Point mutations in a minibinder designed against bilirubin oxidase

The target is bilirubin oxidase from the Bacteroidota/Chlorobiota group.

Target sequence: MIKSSFTILSCLLSYIEVFGQQQLFIPDTLSGSTINLTIQNGTKQFYAGAITQTMGINGNLLAPTIILRKHQNVTMNVTNNIDDTTTIHWHGMHVAPENDSGPHITILSGAIWSPTFPILNPAGTHWYHPHLHHKTYNHVQKGIAGFIIVRDSQEAAINLPRAYGIDDFPLAIQTKAFDGNNQIITTETALDTSLMVNGTIKPFHTSPAQVVRYRLLNGSAERLYNIGFSDNRSFYMIASDGGLLTAPVTLTRLLLSPGERAEILVNFTGAESQTVQLMN

Starting binder sequence: MYRYRVKLGDEVFYILAEPTDKSIAQALVKRQGIPPSEANKFIFFPQGPGRATVLYQDRLYKVERV

All structures and binding effects described here are predicted by computation, and none has been measured.

Trial 1. Per the model, mutating binder Phe45 to Leu probably lowers affinity for the target by a large margin. In the starting design, which serves as the baseline, Phe45 lies in strand 3 and rests against target Ile158, Leu160, Ile238 and Pro248. With Leu in its place, no binding arrangement can be predicted reliably. Leucine is also hydrophobic, so the likely requirement is the size and flat shape of the ring, which can bridge several nonpolar side chains at once. Phe45 is retained.

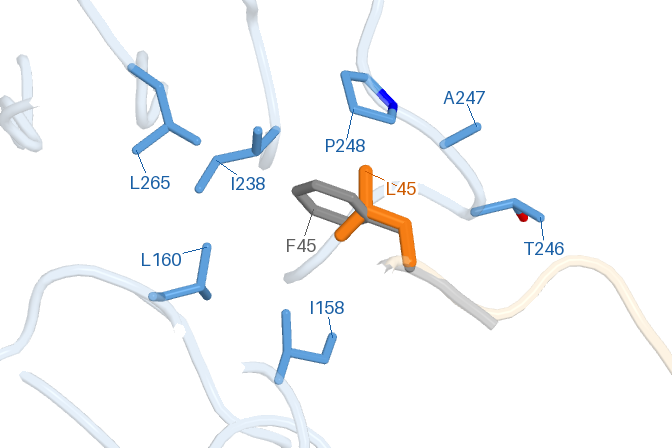
Phe45 to Leu, with the variant superimposed on the earlier design's pose, showing the old side chain in gray, the new one in orange and target residues, including Ile158, Leu160, Ile238 and Pro248, in blue. Only one of the repeated predictions is pictured each time, with dashes for its possible hydrogen bonds; the text goes by what most predictions agree on, which may be fewer bonds.

Trial 2. For predicted binding to the target, Ile43 to Leu is essentially inconsequential. Ile43, also in binder strand 3, lies against target Asn159, whereas Leu43 meets the flanking Ile158 and Leu160. Binder Phe45 loses touch with target Leu160 and Ile238, while both it and binder Thr53 pick up target Ala247. The two isomers seem to offer comparable nonpolar surface, redistributing contacts without a net gain. The baseline keeps Ile43.

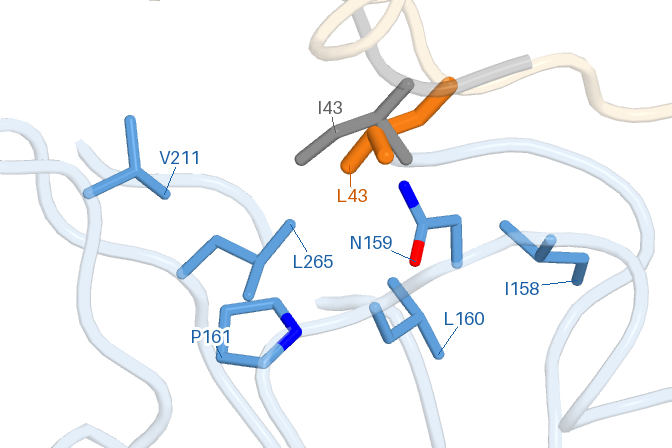
Ile43 to Leu, shown with target Ile158, Asn159, Leu160 and nearby residues.

Trial 3. In the Phe44 to Asp variant, predicted recognition of the target is much poorer than in the baseline. Either residue at this strand 3 position only grazes target Ile158, so the changes lie elsewhere. Binder Phe45 parts from target Ile158, and binder Gln57 from target Asn267. Binder Gln47 loses its hydrogen bond to the backbone of target Thr246, although it now touches Ala247. Aspartate is charged and a poor strand former, and may unsettle the strand that presents Phe45. The mutation is discarded.

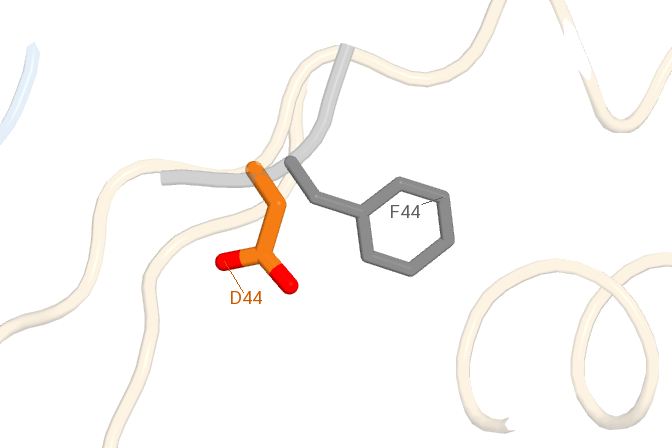
Phe44 to Asp, with no target residue near enough to be drawn.

Trial 4. The Gln57 to Met variant's modelled grip on the target is looser than before. Gln57 sits in a binder loop and contacts target Asn267 and Thr269, of which Met57 keeps only Thr269. Methionine is similar in length but lacks the amide, and plausibly makes a poorer neighbor for these two polar residues. Gln57 stays.

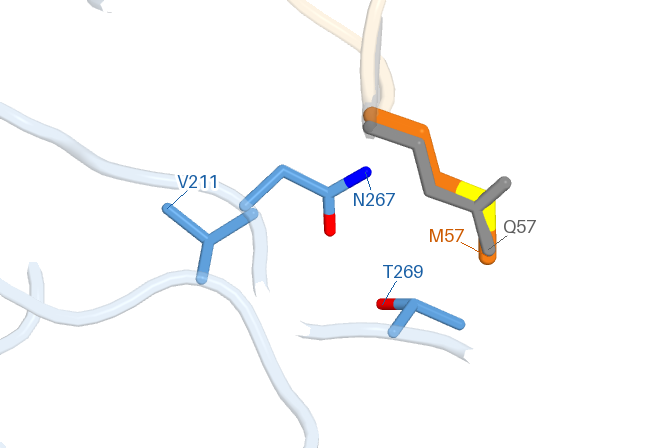
Gln57 to Met, shown with target Val211, Asn267 and Thr269.

Trial 5. According to the model, Phe42 to Asn probably weakens affinity for the target severely. This binder loop residue makes only marginal contact with target Asn159 before and after. However, binder Asn40, in helix 2, loses its backbone hydrogen bond to target Asn159, and binder Gln57 leaves target Asn267 and Thr269. New hydrogen bonds, from the backbone of binder Ala39 to target Thr269 and from binder Asp58 to target Tyr236, do not compensate. The ring may support the binder's own structure just ahead of strand 3, and the baseline keeps it.

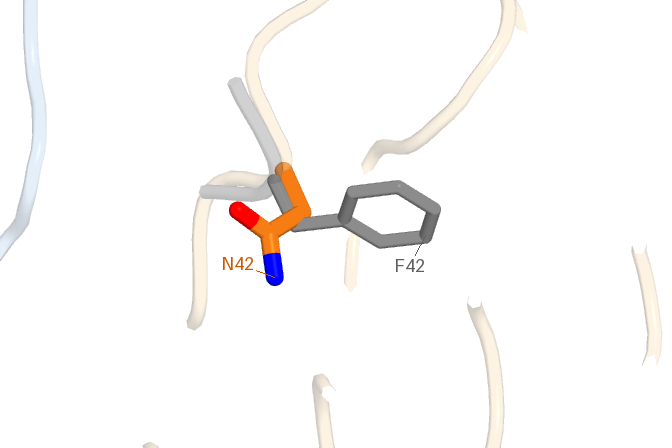
Phe42 to Asn, with no target residue within drawing range.

Trial 6. Leu60 to Glu makes little difference to computed binding. Leu60, in binder strand 5, leans on target Pro248, while Glu60 instead forms a hydrogen bond with target Thr250. Binder Leu55 takes up contact with Pro248, and binder Phe45 loses target Leu160. A polar interaction apparently substitutes for a nonpolar one here, perhaps helped by Leu55 covering the proline. The mutation is not adopted.

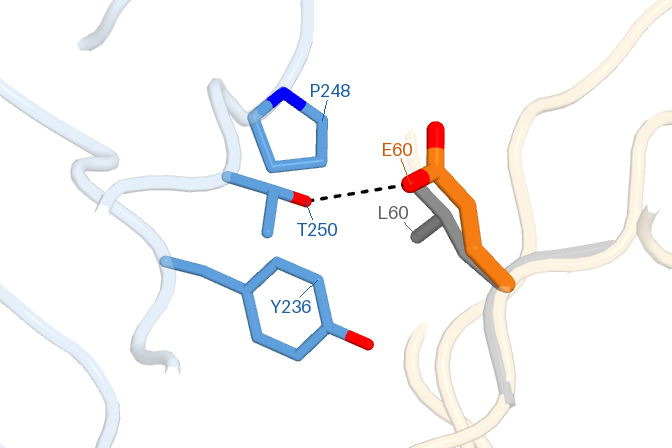
Leu60 to Glu, shown with target Tyr236, Pro248 and Thr250.

Trial 7. With Ile43 to Lys, recognition of the target is predicted to fall far below that of the baseline. The original side chain touches target Asn159, but the variant yields no dependable complex from which to read new contacts. Since Leu is tolerated here, the likely problem is placing a charge beside the hydrophobic target residues Ile158 and Leu160. Ile43 remains.

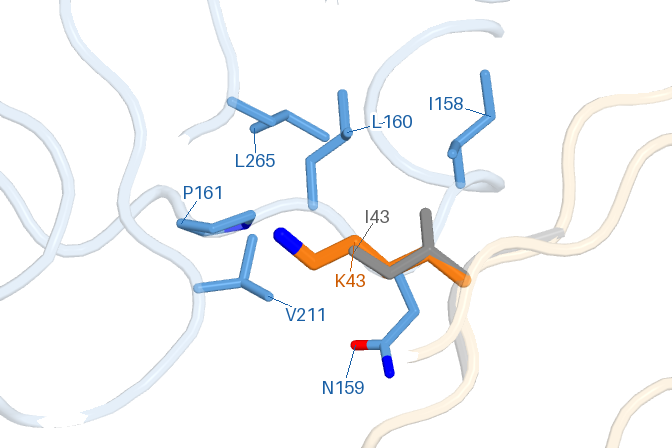
Ile43 to Lys, with the variant superimposed on the earlier design's pose, shown with target Ile158, Asn159, Leu160 and nearby residues.

Trial 8. The Phe44 to Val variant is expected to hold the target about as tightly as before. Like Phe, Val only brushes target Ile158. The backbone of binder Phe42 gains a hydrogen bond to target Asn159, while binder Gln47 loses its bond to the target Thr246 backbone. The Asp44 variant loses that same bond, so this loss alone is unlikely to explain its poor showing. Valine, uncharged and well suited to strands, indicates that a ring is not needed here. The baseline is unchanged.

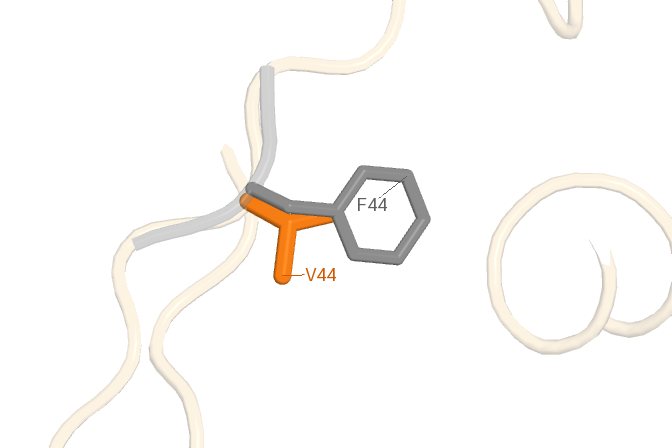
Phe44 to Val, with no target residue close enough to appear.

Trial 9. The model indicates that Asp58 to Leu probably reduces affinity for the target. Asp58, in the binder loop after strand 4, lies against target Asn267 and hydrogen bonds to it. In the variant the binder adopts a different pose, with Leu58 against target Ile238, Leu244, Leu245, Ala247 and Pro248. Replacing a polar anchor with a hydrophobic side chain may draw the loop toward this nonpolar patch, at the expense of a better overall fit. Asp58 is kept.

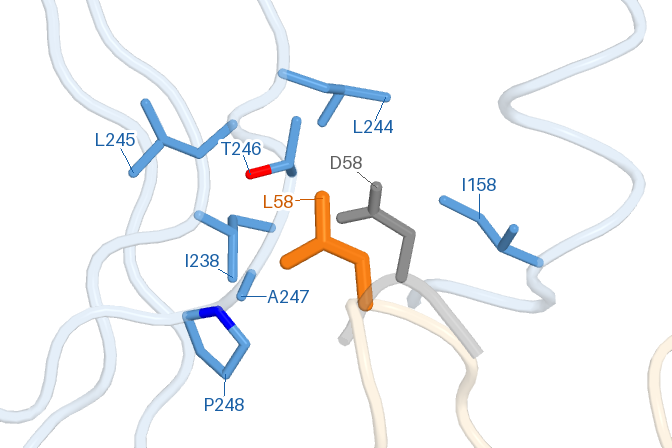
Asp58 to Leu, with the old binder superimposed on the new pose, shown with target residues including Ile238, Leu244, Leu245, Ala247 and Pro248.

Trial 10. For predicted binding to the target, Lys62 to Glu is beneficial. Neither residue at this position in binder strand 5 makes persistent contact with the target, so the contacts do not explain the gain. Reversing the charge could alter longer-range electrostatics or interactions within the binder. The Glu62 variant becomes the baseline.

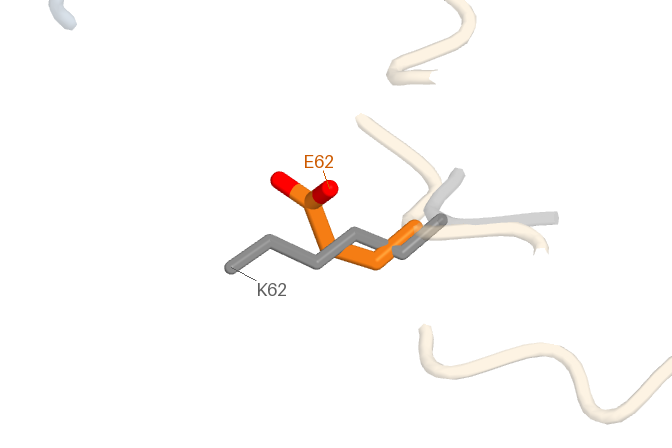
Lys62 to Glu, with no target residue near enough to be drawn.

Trial 11. In the Leu28 to Ile variant, computed recognition of the target is improved over the baseline. The position lies in binder helix 1 and has no lasting contact with the target in either form. The mutation preserves size and hydrophobicity while moving the side-chain branch, so it may adjust the binder's internal packing, though the contacts offer no explanation. Ile28 is carried forward alongside Glu62.

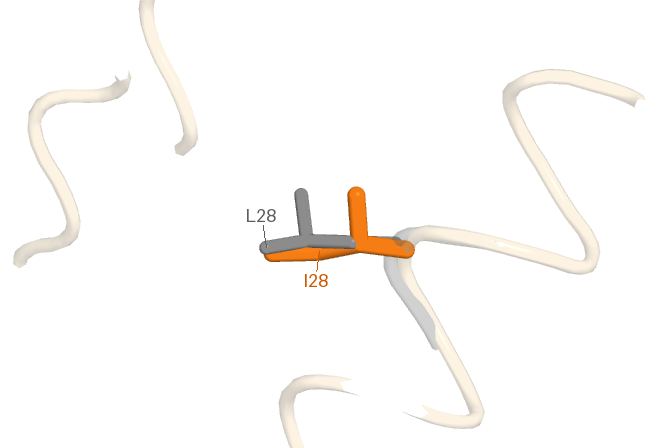
Leu28 to Ile, with no target residue within drawing range.

Trial 12. The Pro46 to Trp variant's predicted grip on the target is tighter than before. In the baseline, Pro46 of binder strand 3 touches target Ile158, whereas Trp46 makes no consistent target contact. Binder Asp58 exchanges a backbone hydrogen bond to target Tyr236 for one through its side chain, and binder Phe45 loses target Leu160. The benefit therefore appears indirect. Removing proline restores a backbone NH and may let the strand settle more favorably, or the indole may pack within the binder. Trp46 joins Ile28 and Glu62 in the baseline.

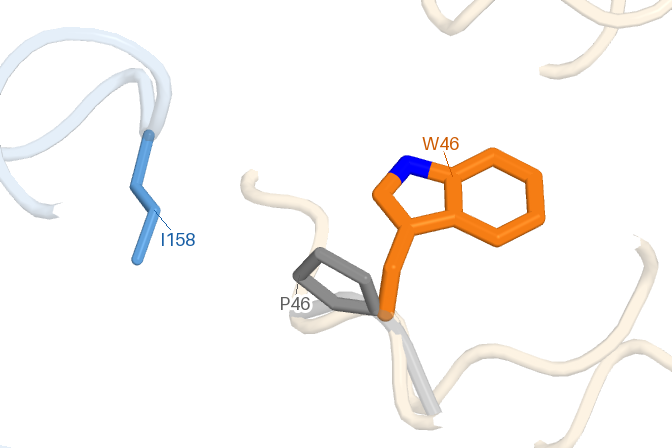
Pro46 to Trp, shown with target Ile158.

Trial 13. Per the model, Gln57 to Trp probably causes a large drop in affinity for the target. Trp57 keeps the loop's contacts with target Asn267 and Thr269 and extends to Gln210 and Val211. Its binder neighbors lose ground, however: Leu55 separates from target Leu265, and Asp58 loses both its hydrogen bond to target Tyr236 and its close packing against Asn267. The bulky ring seems to gain its contacts by displacing theirs. Together with the Met result, this suggests a preference for a moderately sized polar residue, and Gln57 is retained.

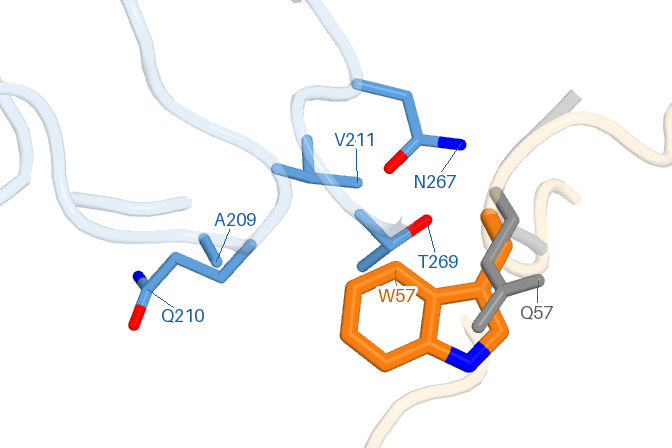
Gln57 to Trp, shown with target Ala209, Gln210, Val211, Asn267 and Thr269.

Trial 14. Leu55 to Ala is strongly harmful to modelled binding. Leu55, in binder strand 4, spans target Tyr236 and Leu265, while the shorter Ala reaches only Tyr236. The backbones of binder Gln57, Asp58 and Arg59 form new hydrogen bonds with that tyrosine, and the side-chain bond from Asp58 disappears. The loop appears to rearrange around the vacated space, but its new bonds do not make up for the missing hydrophobic bulk. The baseline keeps Leu55.

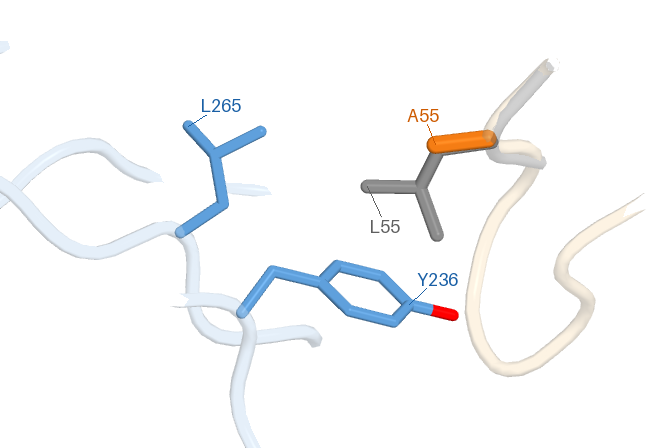
Leu55 to Ala, shown with target Tyr236 and Leu265.

Trial 15. In the Thr53 to Ile variant, expected recognition of the target is far poorer than in the baseline. Thr53, in binder strand 4, fits against target Ala247 and Pro248, but Ile53 retains only Pro248 and the pose shifts. Binder Leu55 moves from target Leu265 toward Pro248, and the hydrogen bonds from binder Gln47 to the target Thr246 backbone and from binder Asp58 to target Tyr236 are lost. Isoleucine is larger and lacks the hydroxyl, and either difference could disturb a close fit. The mutation is set aside.

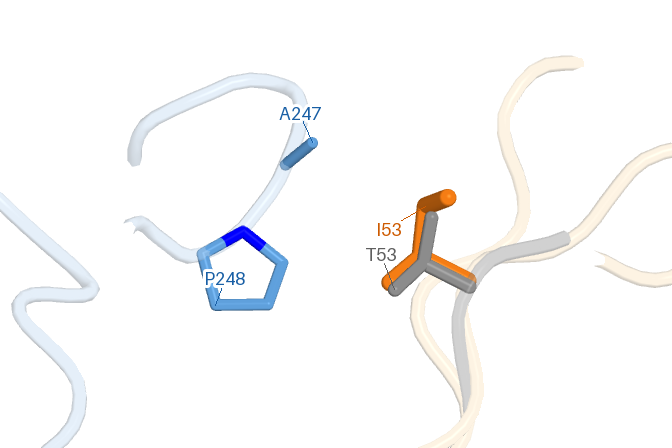
Thr53 to Ile, shown with target Ala247 and Pro248.

Trial 16. The Leu55 to Phe variant's computed hold on the target is about equal to the baseline's. Phe55 preserves the contacts with target Tyr236 and Leu265 and adds Val211. Elsewhere, binder Ile43, Phe45 and Leu60 gain contact with target Leu160, Ala247 and Tyr236, respectively. Taken with the Ala result, this suggests that leucine already supplies enough hydrophobic bulk, and that more is accommodated without benefit. Leu55 stays.

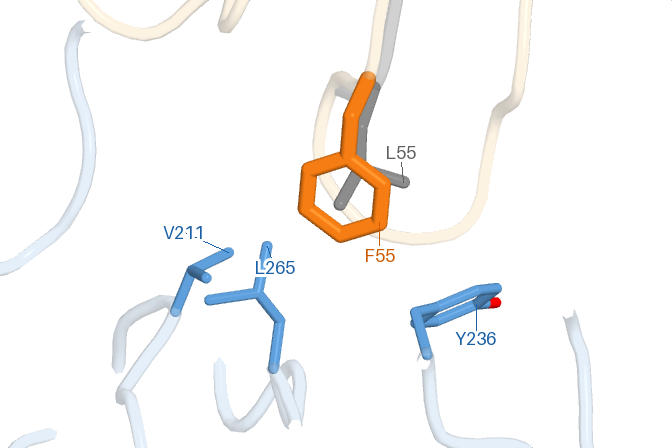
Leu55 to Phe, shown with target Val211, Tyr236 and Leu265.

Trial 17. The model suggests that Phe44 to His leaves affinity for the target largely unaltered. Histidine, too, makes only glancing contact with target Ile158. Binder Phe45 regains target Leu160, and binder Asp58 regains its backbone hydrogen bond to target Tyr236. Because this polar residue and the nonpolar Val are both tolerated, the cost of Asp more likely reflects its negative charge or backbone preferences than polarity as such. Phe44 remains in the baseline.

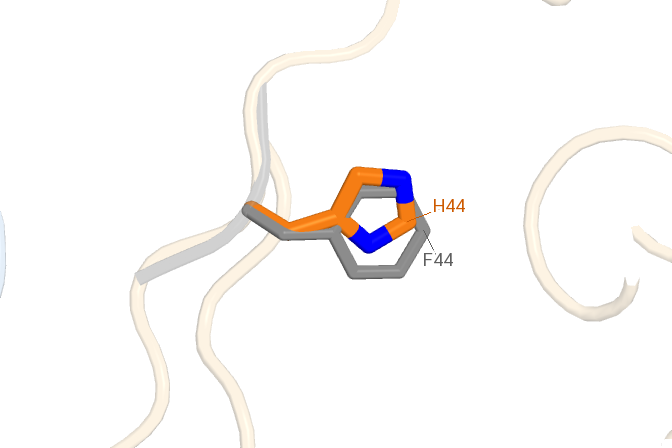
Phe44 to His, with no target residue close enough to appear.

The best design overall is the trial 12 variant, which combines Leu28 to Ile, Pro46 to Trp and Lys62 to Glu. It is predicted to bind far better than the starting design, and its interface is modelled with confidence.

Final binder sequence: MYRYRVKLGDEVFYILAEPTDKSIAQAIVKRQGIPPSEANKFIFFWQGPGRATVLYQDRLYEVERV

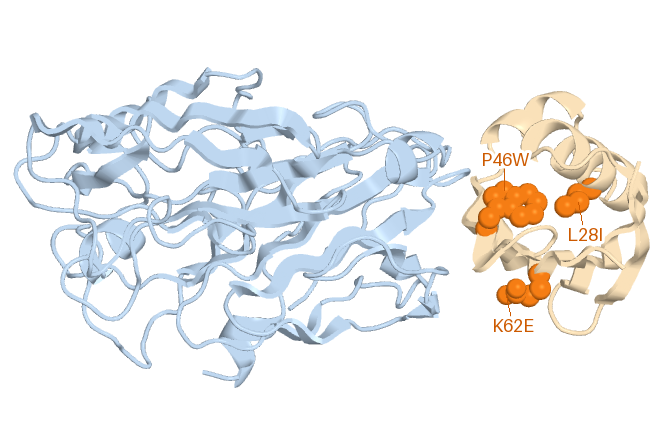
The whole final complex, with the target in pale blue, the binder in pale orange and the side chains that differ from the start as orange spheres.

For this target, the predictions favor a hydrophobic center bordered by polar anchors. On the binder, the center calls for an aromatic ring at position 45, against target Ile158, Ile238 and Pro248, and a large nonpolar residue, Leu or Phe, at 55, against target Tyr236 and Leu265. Position 43 suits Ile or Leu beside the target's Ile158 to Leu160 loop, and position 53 suits the compact Thr against target Ala247 and Pro248. At the border, the predictions favor binder Gln57 next to target Asn267 and Thr269, and binder Asp58 hydrogen bonded to target Tyr236 and Asn267. Hydrogen bonds from the binder Asn40 backbone to target Asn159 and from binder Gln47 to the target Thr246 backbone complete the interface, while binder position 60 accepts either Leu or Glu.

The predictions disfavor smaller side chains at binder positions 45 and 55, Lys at 43, Ile at 53, and hydrophobic replacements at 57 and 58, even when these reach more of the target. Positions with little direct contact also matter: Asn at 42 and Asp at 44 are both strongly disfavored, whereas all the predicted gains come from Ile28, Trp46 and Glu62, none of which steadily touches the target.